# Minibinder variants against a carboxymuconolactone decarboxylase family protein

The target is a carboxymuconolactone decarboxylase family protein from Mycobacteriales.

Target sequence: MEILRSVKENVILKDEIENIAPFDDSKGNEHLMRLSPLPEADWDDQVRMSLRGMLPRERQNPEGAGPALSTLVNHPELTRDFLIFSTRMLYRNSLPPRLRELAILRVATRRNCAYEKTHHIIIAQEEAGLTPAEIESAMRGEALVEPDITVLRAVEELEVDSIVSDETWAALSEYFDKRQLMDFVFTVGCYGLMAMAFNSFGIEPDHESE

Starting binder sequence: MSAEERQRDMEAFYESIVNGGENELFTLELEEVSSSSGDEELVPVPVPKDEEALRIVLRLVRLLF

All structures and outcomes here are computed rather than measured, and real binding may differ.

1. The first variant makes two replacements in the starting binder, S16T in helix 1 and V33N in strand 1. Ser16 rests against target Gly53 and hydrogen-bonds to its backbone, while Val33 contacts target Asp45. Against this parent, the variant is predicted to be far worse. It has no reliable placement on the target, so there are no new contacts to read and neither replacement can be singled out. Both are dropped.

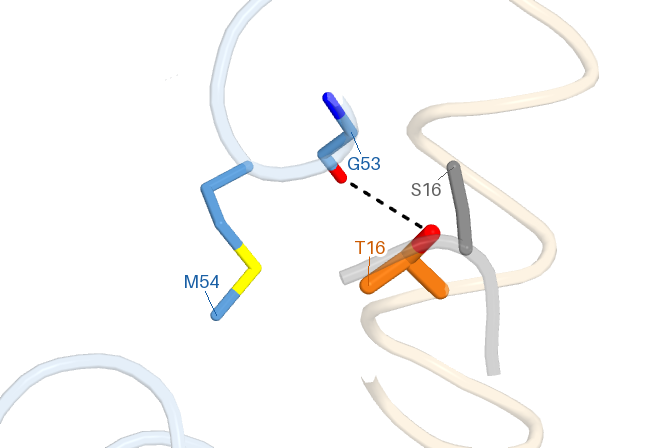
S16T beside target Gly53 and Met54, with the old side chain gray, the new one orange and target residues blue. These views use one predicted model apiece and draw its polar contacts as dashes; only those that persist from model to model count as bonds in the text.

2. E31P in strand 1 is paired with P48V in strand 2. Glu31 forms a salt bridge with target Arg57, and Pro48 lies against target Pro56. Once both are replaced, the modelled interaction stays about as it is in the parent. Val48 still meets Pro56, Pro31 makes no lasting contact, and binder Phe26 picks up target Met54 and Leu55. Gains may offset losses, which include the backbone hydrogen bond from binder Ser34 to target Asp45. The parent stays.

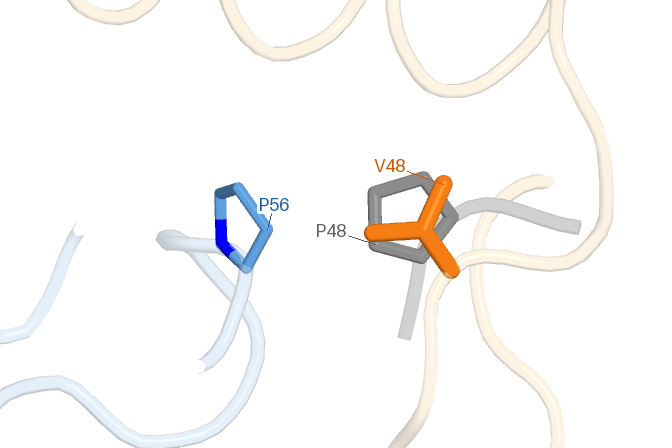
P48V beside target Pro56.

3. F26Y adds a hydroxyl to a strand 1 ring that sits against target Gly53. In predicted binding, this makes the variant superior to the parent. Tyr26 keeps the ring contact and adds hydrogen bonds to the backbone of target Gly53 and Met54. Glycine leaves its backbone accessible, and the hydroxyl probably helps by pairing with it at no cost in packing. F26Y is carried forward.

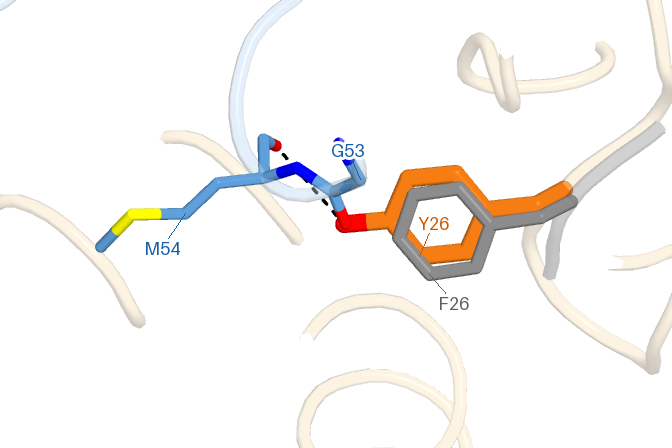
F26Y with target Gly53 and Met54.

4. R62E reverses a charge in helix 2, where the backbone of Arg62 hydrogen-bonds to target His119. The computed result is about equivalent to the parent. Glu62 keeps that bond and also touches and hydrogen-bonds to target His207. Salt bridges from binder Glu15 to target Arg92 and from binder Arg59 to target Glu127 disappear, perhaps cancelling the gain. Arg62 is retained.

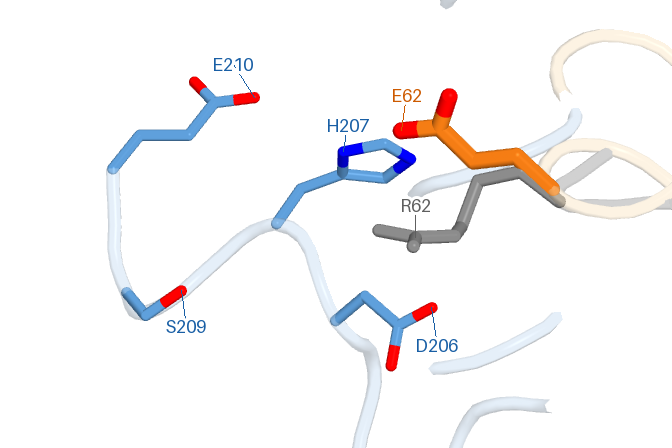
R62E near target Asp206, His207, Ser209 and Glu210.

5. Y14E replaces a helix 1 tyrosine that lies across target Thr87, Arg88 and Arg92 and hydrogen-bonds to Arg88. With glutamate in place, the predicted interaction is weakened. Glu14 contacts target Thr87, Tyr91 and Arg92 and forms a salt bridge with Arg92, but it loses Arg88. Binder Phe13 and Leu64 also leave Thr87. The new charge pair apparently cannot make up for the broad packing of the ring, and Tyr14 stays.

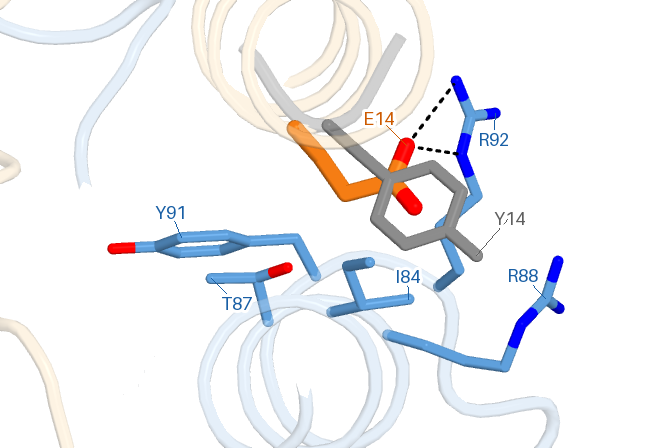
Y14E among target Thr87, Arg88, Tyr91 and Arg92.

6. I17G in helix 1 comes with R62K in helix 2. Ile17 contacts target Met54 and Thr87 and makes a backbone hydrogen bond to target Arg80, while Arg62 has its backbone bond to target His119. The pair is expected to leave binding far inferior to the parent's. No dependable complex emerges. Glycine removes a nonpolar side chain and tends to loosen helices, making it a likelier cause than the conservative lysine, though the two are not separated here. Neither is kept.

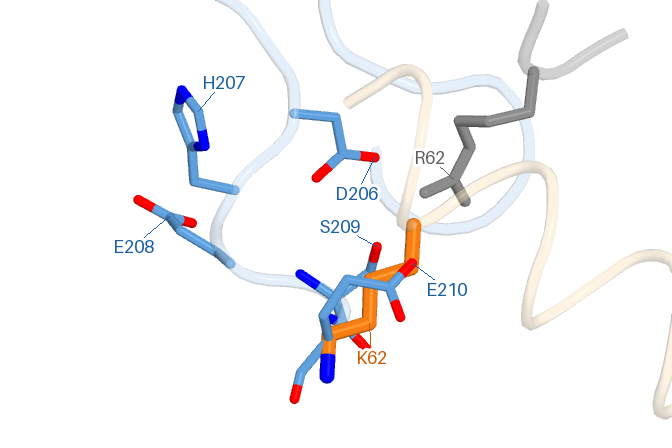
R62K laid onto the parent's pose, near target Asp206 through Glu210.

7. I17F puts an aromatic ring where the isoleucine meets target Met54 and Thr87. Relative to the parent, the prediction is about the same. Phe17 keeps the backbone bond and spreads over target Leu51, Gly53, Met54, Arg80, Leu83 and Ile84. Binder Ser16 and Tyr26 lose their packing against Gly53, so the ring seems to fit at some expense to its neighbours. Ile17 remains.

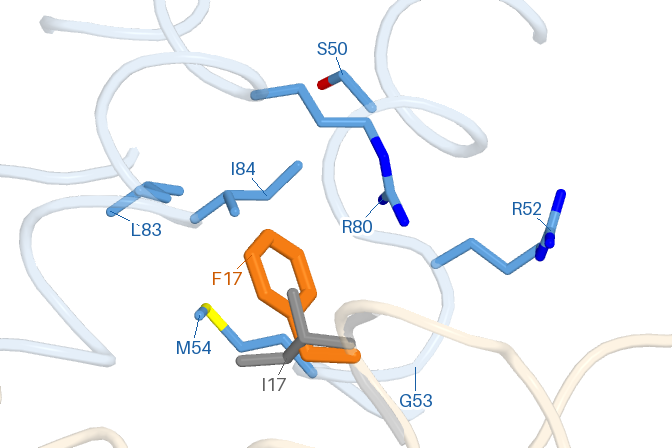
I17F with target Gly53, Met54, Arg80, Leu83 and Ile84.

8. E31R reverses the charge of the strand 1 glutamate that leans on target Arg57 and forms a salt bridge with it. After the replacement, the computed interaction is essentially preserved. Arg31 still lies against Arg57 despite the like charges, and binder Val45 gains contact with target Met49. The salt bridge probably contributes little, as is common for pairs open to water. The parent is unchanged.

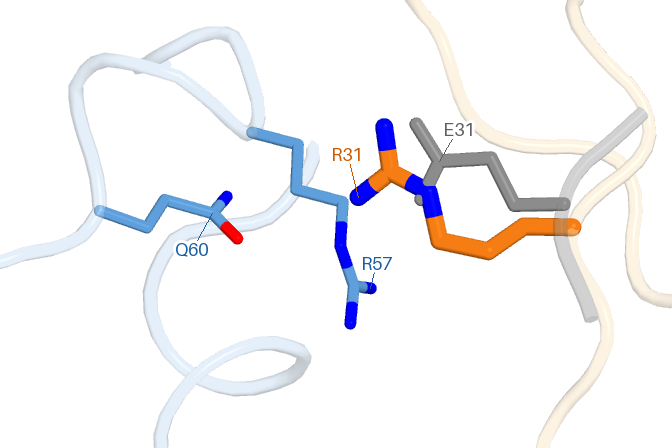
E31R near target Arg57 and Gln60.

9. E31S shortens the same partner of target Arg57 and removes its charge. For binding the target, the variant is modelled as on par with the parent. Ser31 only grazes Arg57. With proline, arginine and serine all tolerated, position 31 appears to bear little of the interface. Glu31 stays.

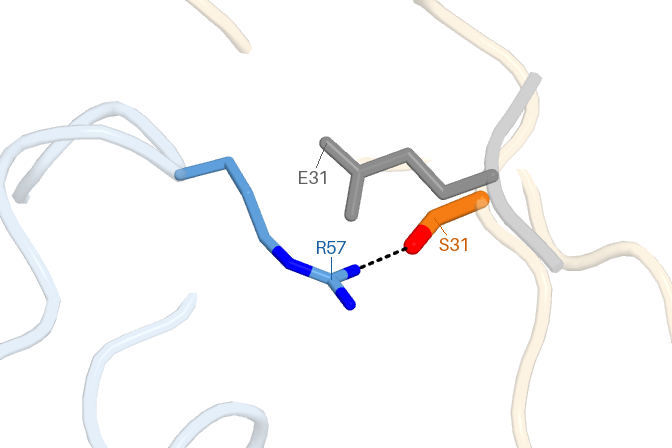
E31S beside target Arg57.

10. S16N changes the helix 1 serine that touches target Gly53 and bonds to its backbone. The predicted outcome is roughly equal to the parent's. Asn16 bonds to the backbone of target Arg52 instead. Binder Ile17 gains target Ile84, while binder Tyr26 loses its bond to target Met54. The serine's hold on Gly53 therefore looks dispensable. S16N is not adopted.

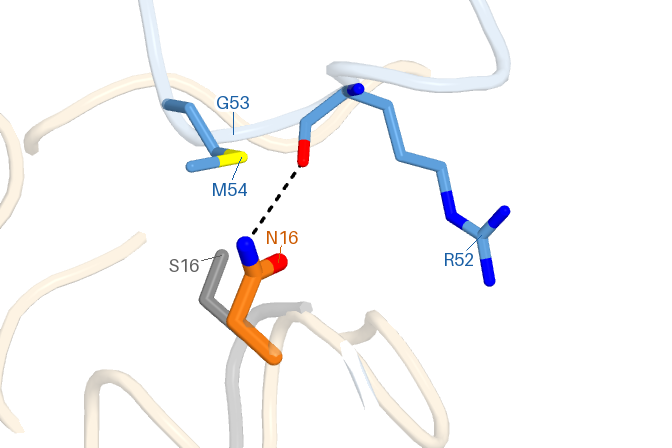
S16N with target Arg52, Gly53 and Met54.

11. F13L in helix 1 is combined with R59N in helix 2. Phe13 sits among target Met54, Thr87 and Tyr91, and Arg59 forms salt bridges with target Glu126 and Glu127. Once both replacements are made, the modelled interaction holds near the parent's level. Leu13 keeps Met54 and Tyr91, and Asn59 has no consistent partner. New packing of binder Tyr14 on Tyr91 and binder Tyr26 on Met54 may compensate. Neither replacement is carried forward.

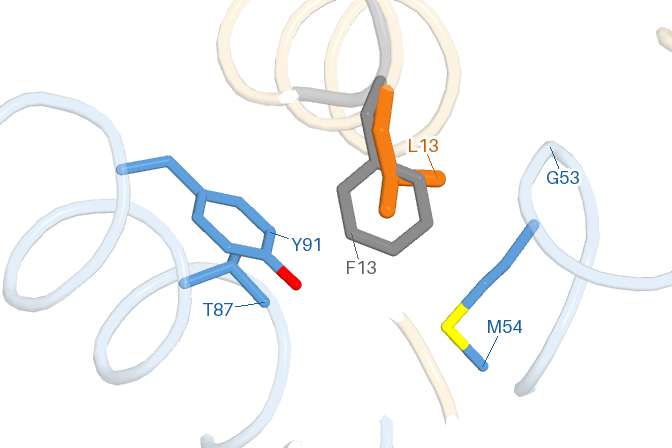
F13L among target Gly53, Met54, Thr87 and Tyr91.

12. Y26I replaces the strand 1 tyrosine that covers target Gly53 and bonds to the backbone there and at Met54. Predicted binding is far inferior to that of the parent. The variant finds no trustworthy bound position. Phenylalanine supports a complex without any hydroxyl, so the likely problem is the exchange of a flat ring for a shorter, branched side chain. Tyr26 is kept.

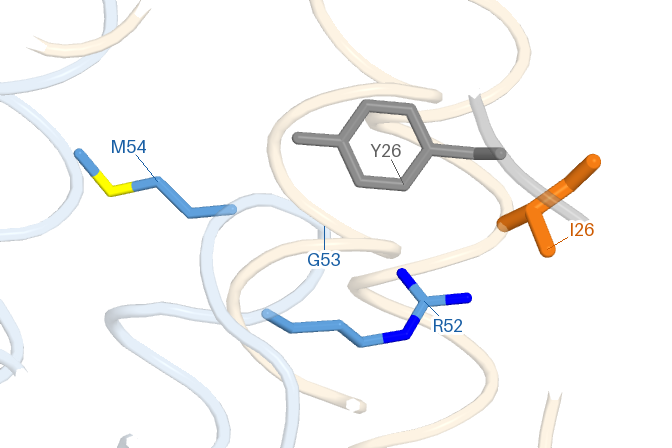
Y26I laid onto the parent's pose, beside target Arg52, Gly53 and Met54.

13. I17S places a small polar residue where Ile17 contacts target Met54 and Thr87. Compared with the parent, it is computed to be worse. Ser17 retains the backbone bond to target Arg80 but none of the packing. Together with the phenylalanine and glycine variants, this suggests that the position needs nonpolar bulk. The replacement is dropped.

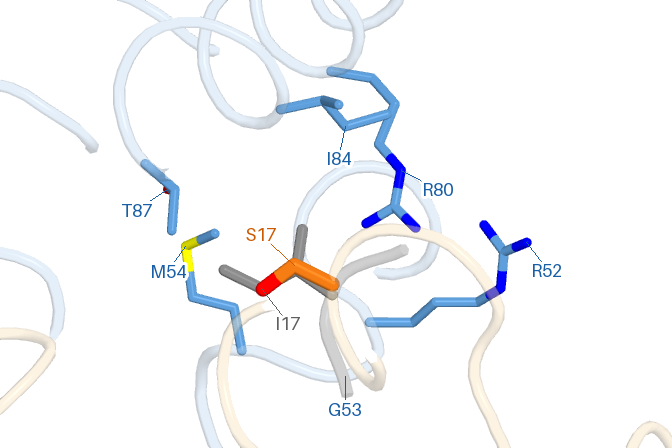
I17S with target Met54, Arg80, Ile84 and Thr87.

14. M10K and S16V both fall in helix 1. Met10 rests on target Tyr91, and Ser16 touches and hydrogen-bonds to target Gly53. With the two replacements made, the predicted interaction is strengthened. Lys10 still lies along Tyr91 and adds a salt bridge to target Glu127, while Val16 makes no persistent contact. Binder Ile17 trades target Thr87 for Gly53, and binder Tyr26 loses its bond to target Met54. Lysine may suit a site with a ring next to an acid, but the gain belongs to the pair. Both enter the parent.

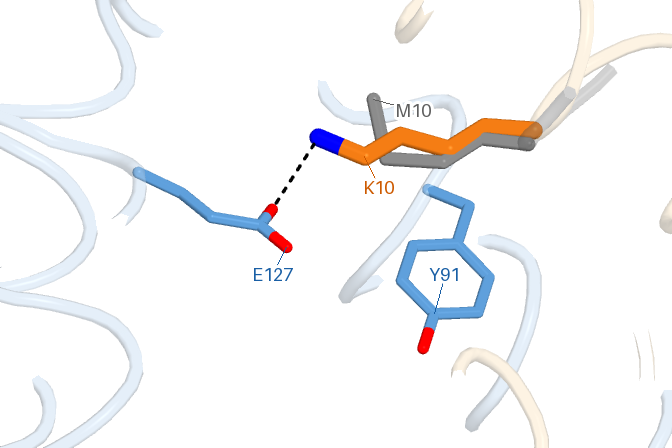
M10K with target Tyr91 and Glu127.

15. V18A trims a helix 1 valine that presses against target Ile84. The variant is expected to bind better than the parent. Ala18 only brushes Ile84 and nothing new forms, so the contacts do not explain the gain. Alanine's stronger preference for helices is one possibility. V18A is carried forward.

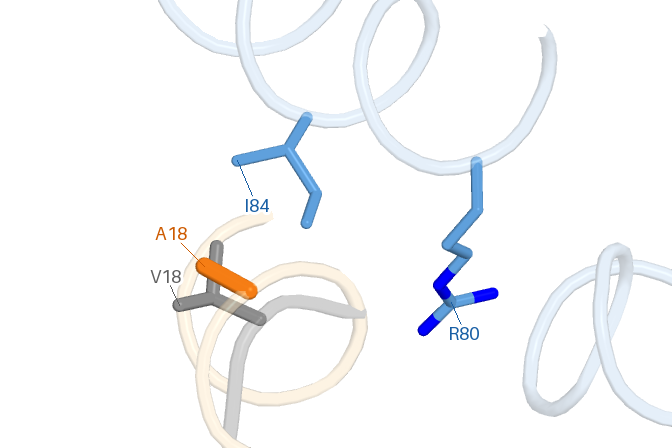
V18A near target Arg80 and Ile84.

16. A18S in helix 1 accompanies L60K in helix 2. Ala18 scarcely reaches target Ile84, while Leu60 lies against target Tyr91 and hydrogen-bonds to it through the binder backbone. Set against the parent, the prediction is worse. Ser18 and Lys60 keep those contacts, but binder Gln7 loses its bond to the Tyr91 backbone, and binder Leu64 loses both Tyr91 and its backbone bond to target His119. A charge at position 60 may unsettle this cluster, although a cost from serine cannot be excluded. Neither is kept.

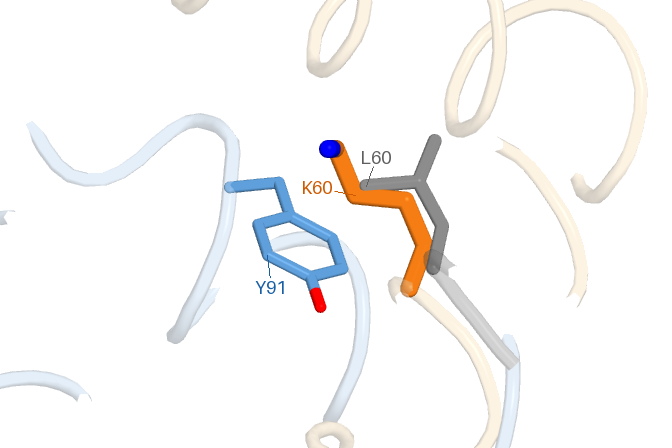
L60K beside target Tyr91.

The best design overall is variant 15, which carries M10K, S16V, V18A and F26Y. Its interface is modelled with confidence, and it is predicted to bind far better than the starting binder.

Final binder sequence: MSAEERQRDKEAFYEVIANGGENELYTLELEEVSSSSGDEELVPVPVPKDEEALRIVLRLVRLLF

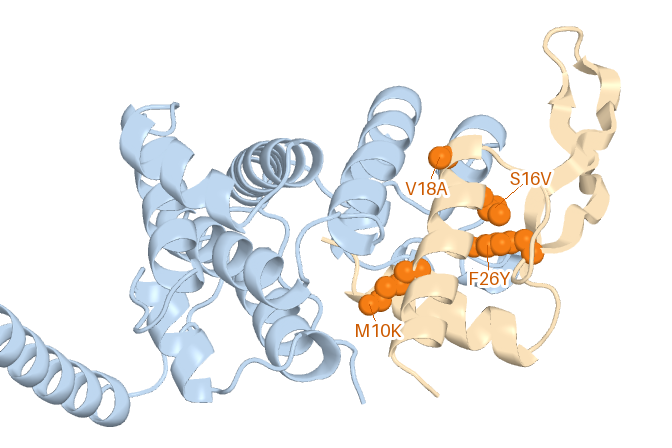
The whole final complex, with the target pale blue, the binder pale orange and side chains that differ from the start as orange spheres.

The predictions favour a binder that covers target Gly53, Met54 and the surface from Ile84 to Arg92 with aromatic and nonpolar side chains. On the binder, that means a ring at position 26, preferably tyrosine for its hydrogen bond to the target backbone, tyrosine at 14, and isoleucine or phenylalanine at 17. Alanine is preferred to valine at 18, and Lys10 and Val16 are favoured as a pair. Binder Phe65 also sits in a largely nonpolar pocket that includes target Leu69, Phe82, Leu83 and Phe198, though no variant tests it.

Charge matters less at binder positions 31 and 62, and Asn59 is tolerated alongside Leu13. The predictions argue against isoleucine at 26, glutamate at 14 and a small side chain at 17. They also disfavour S16T with V33N and A18S with L60K, so keeping Val33 and Leu60 nonpolar is the cautious choice.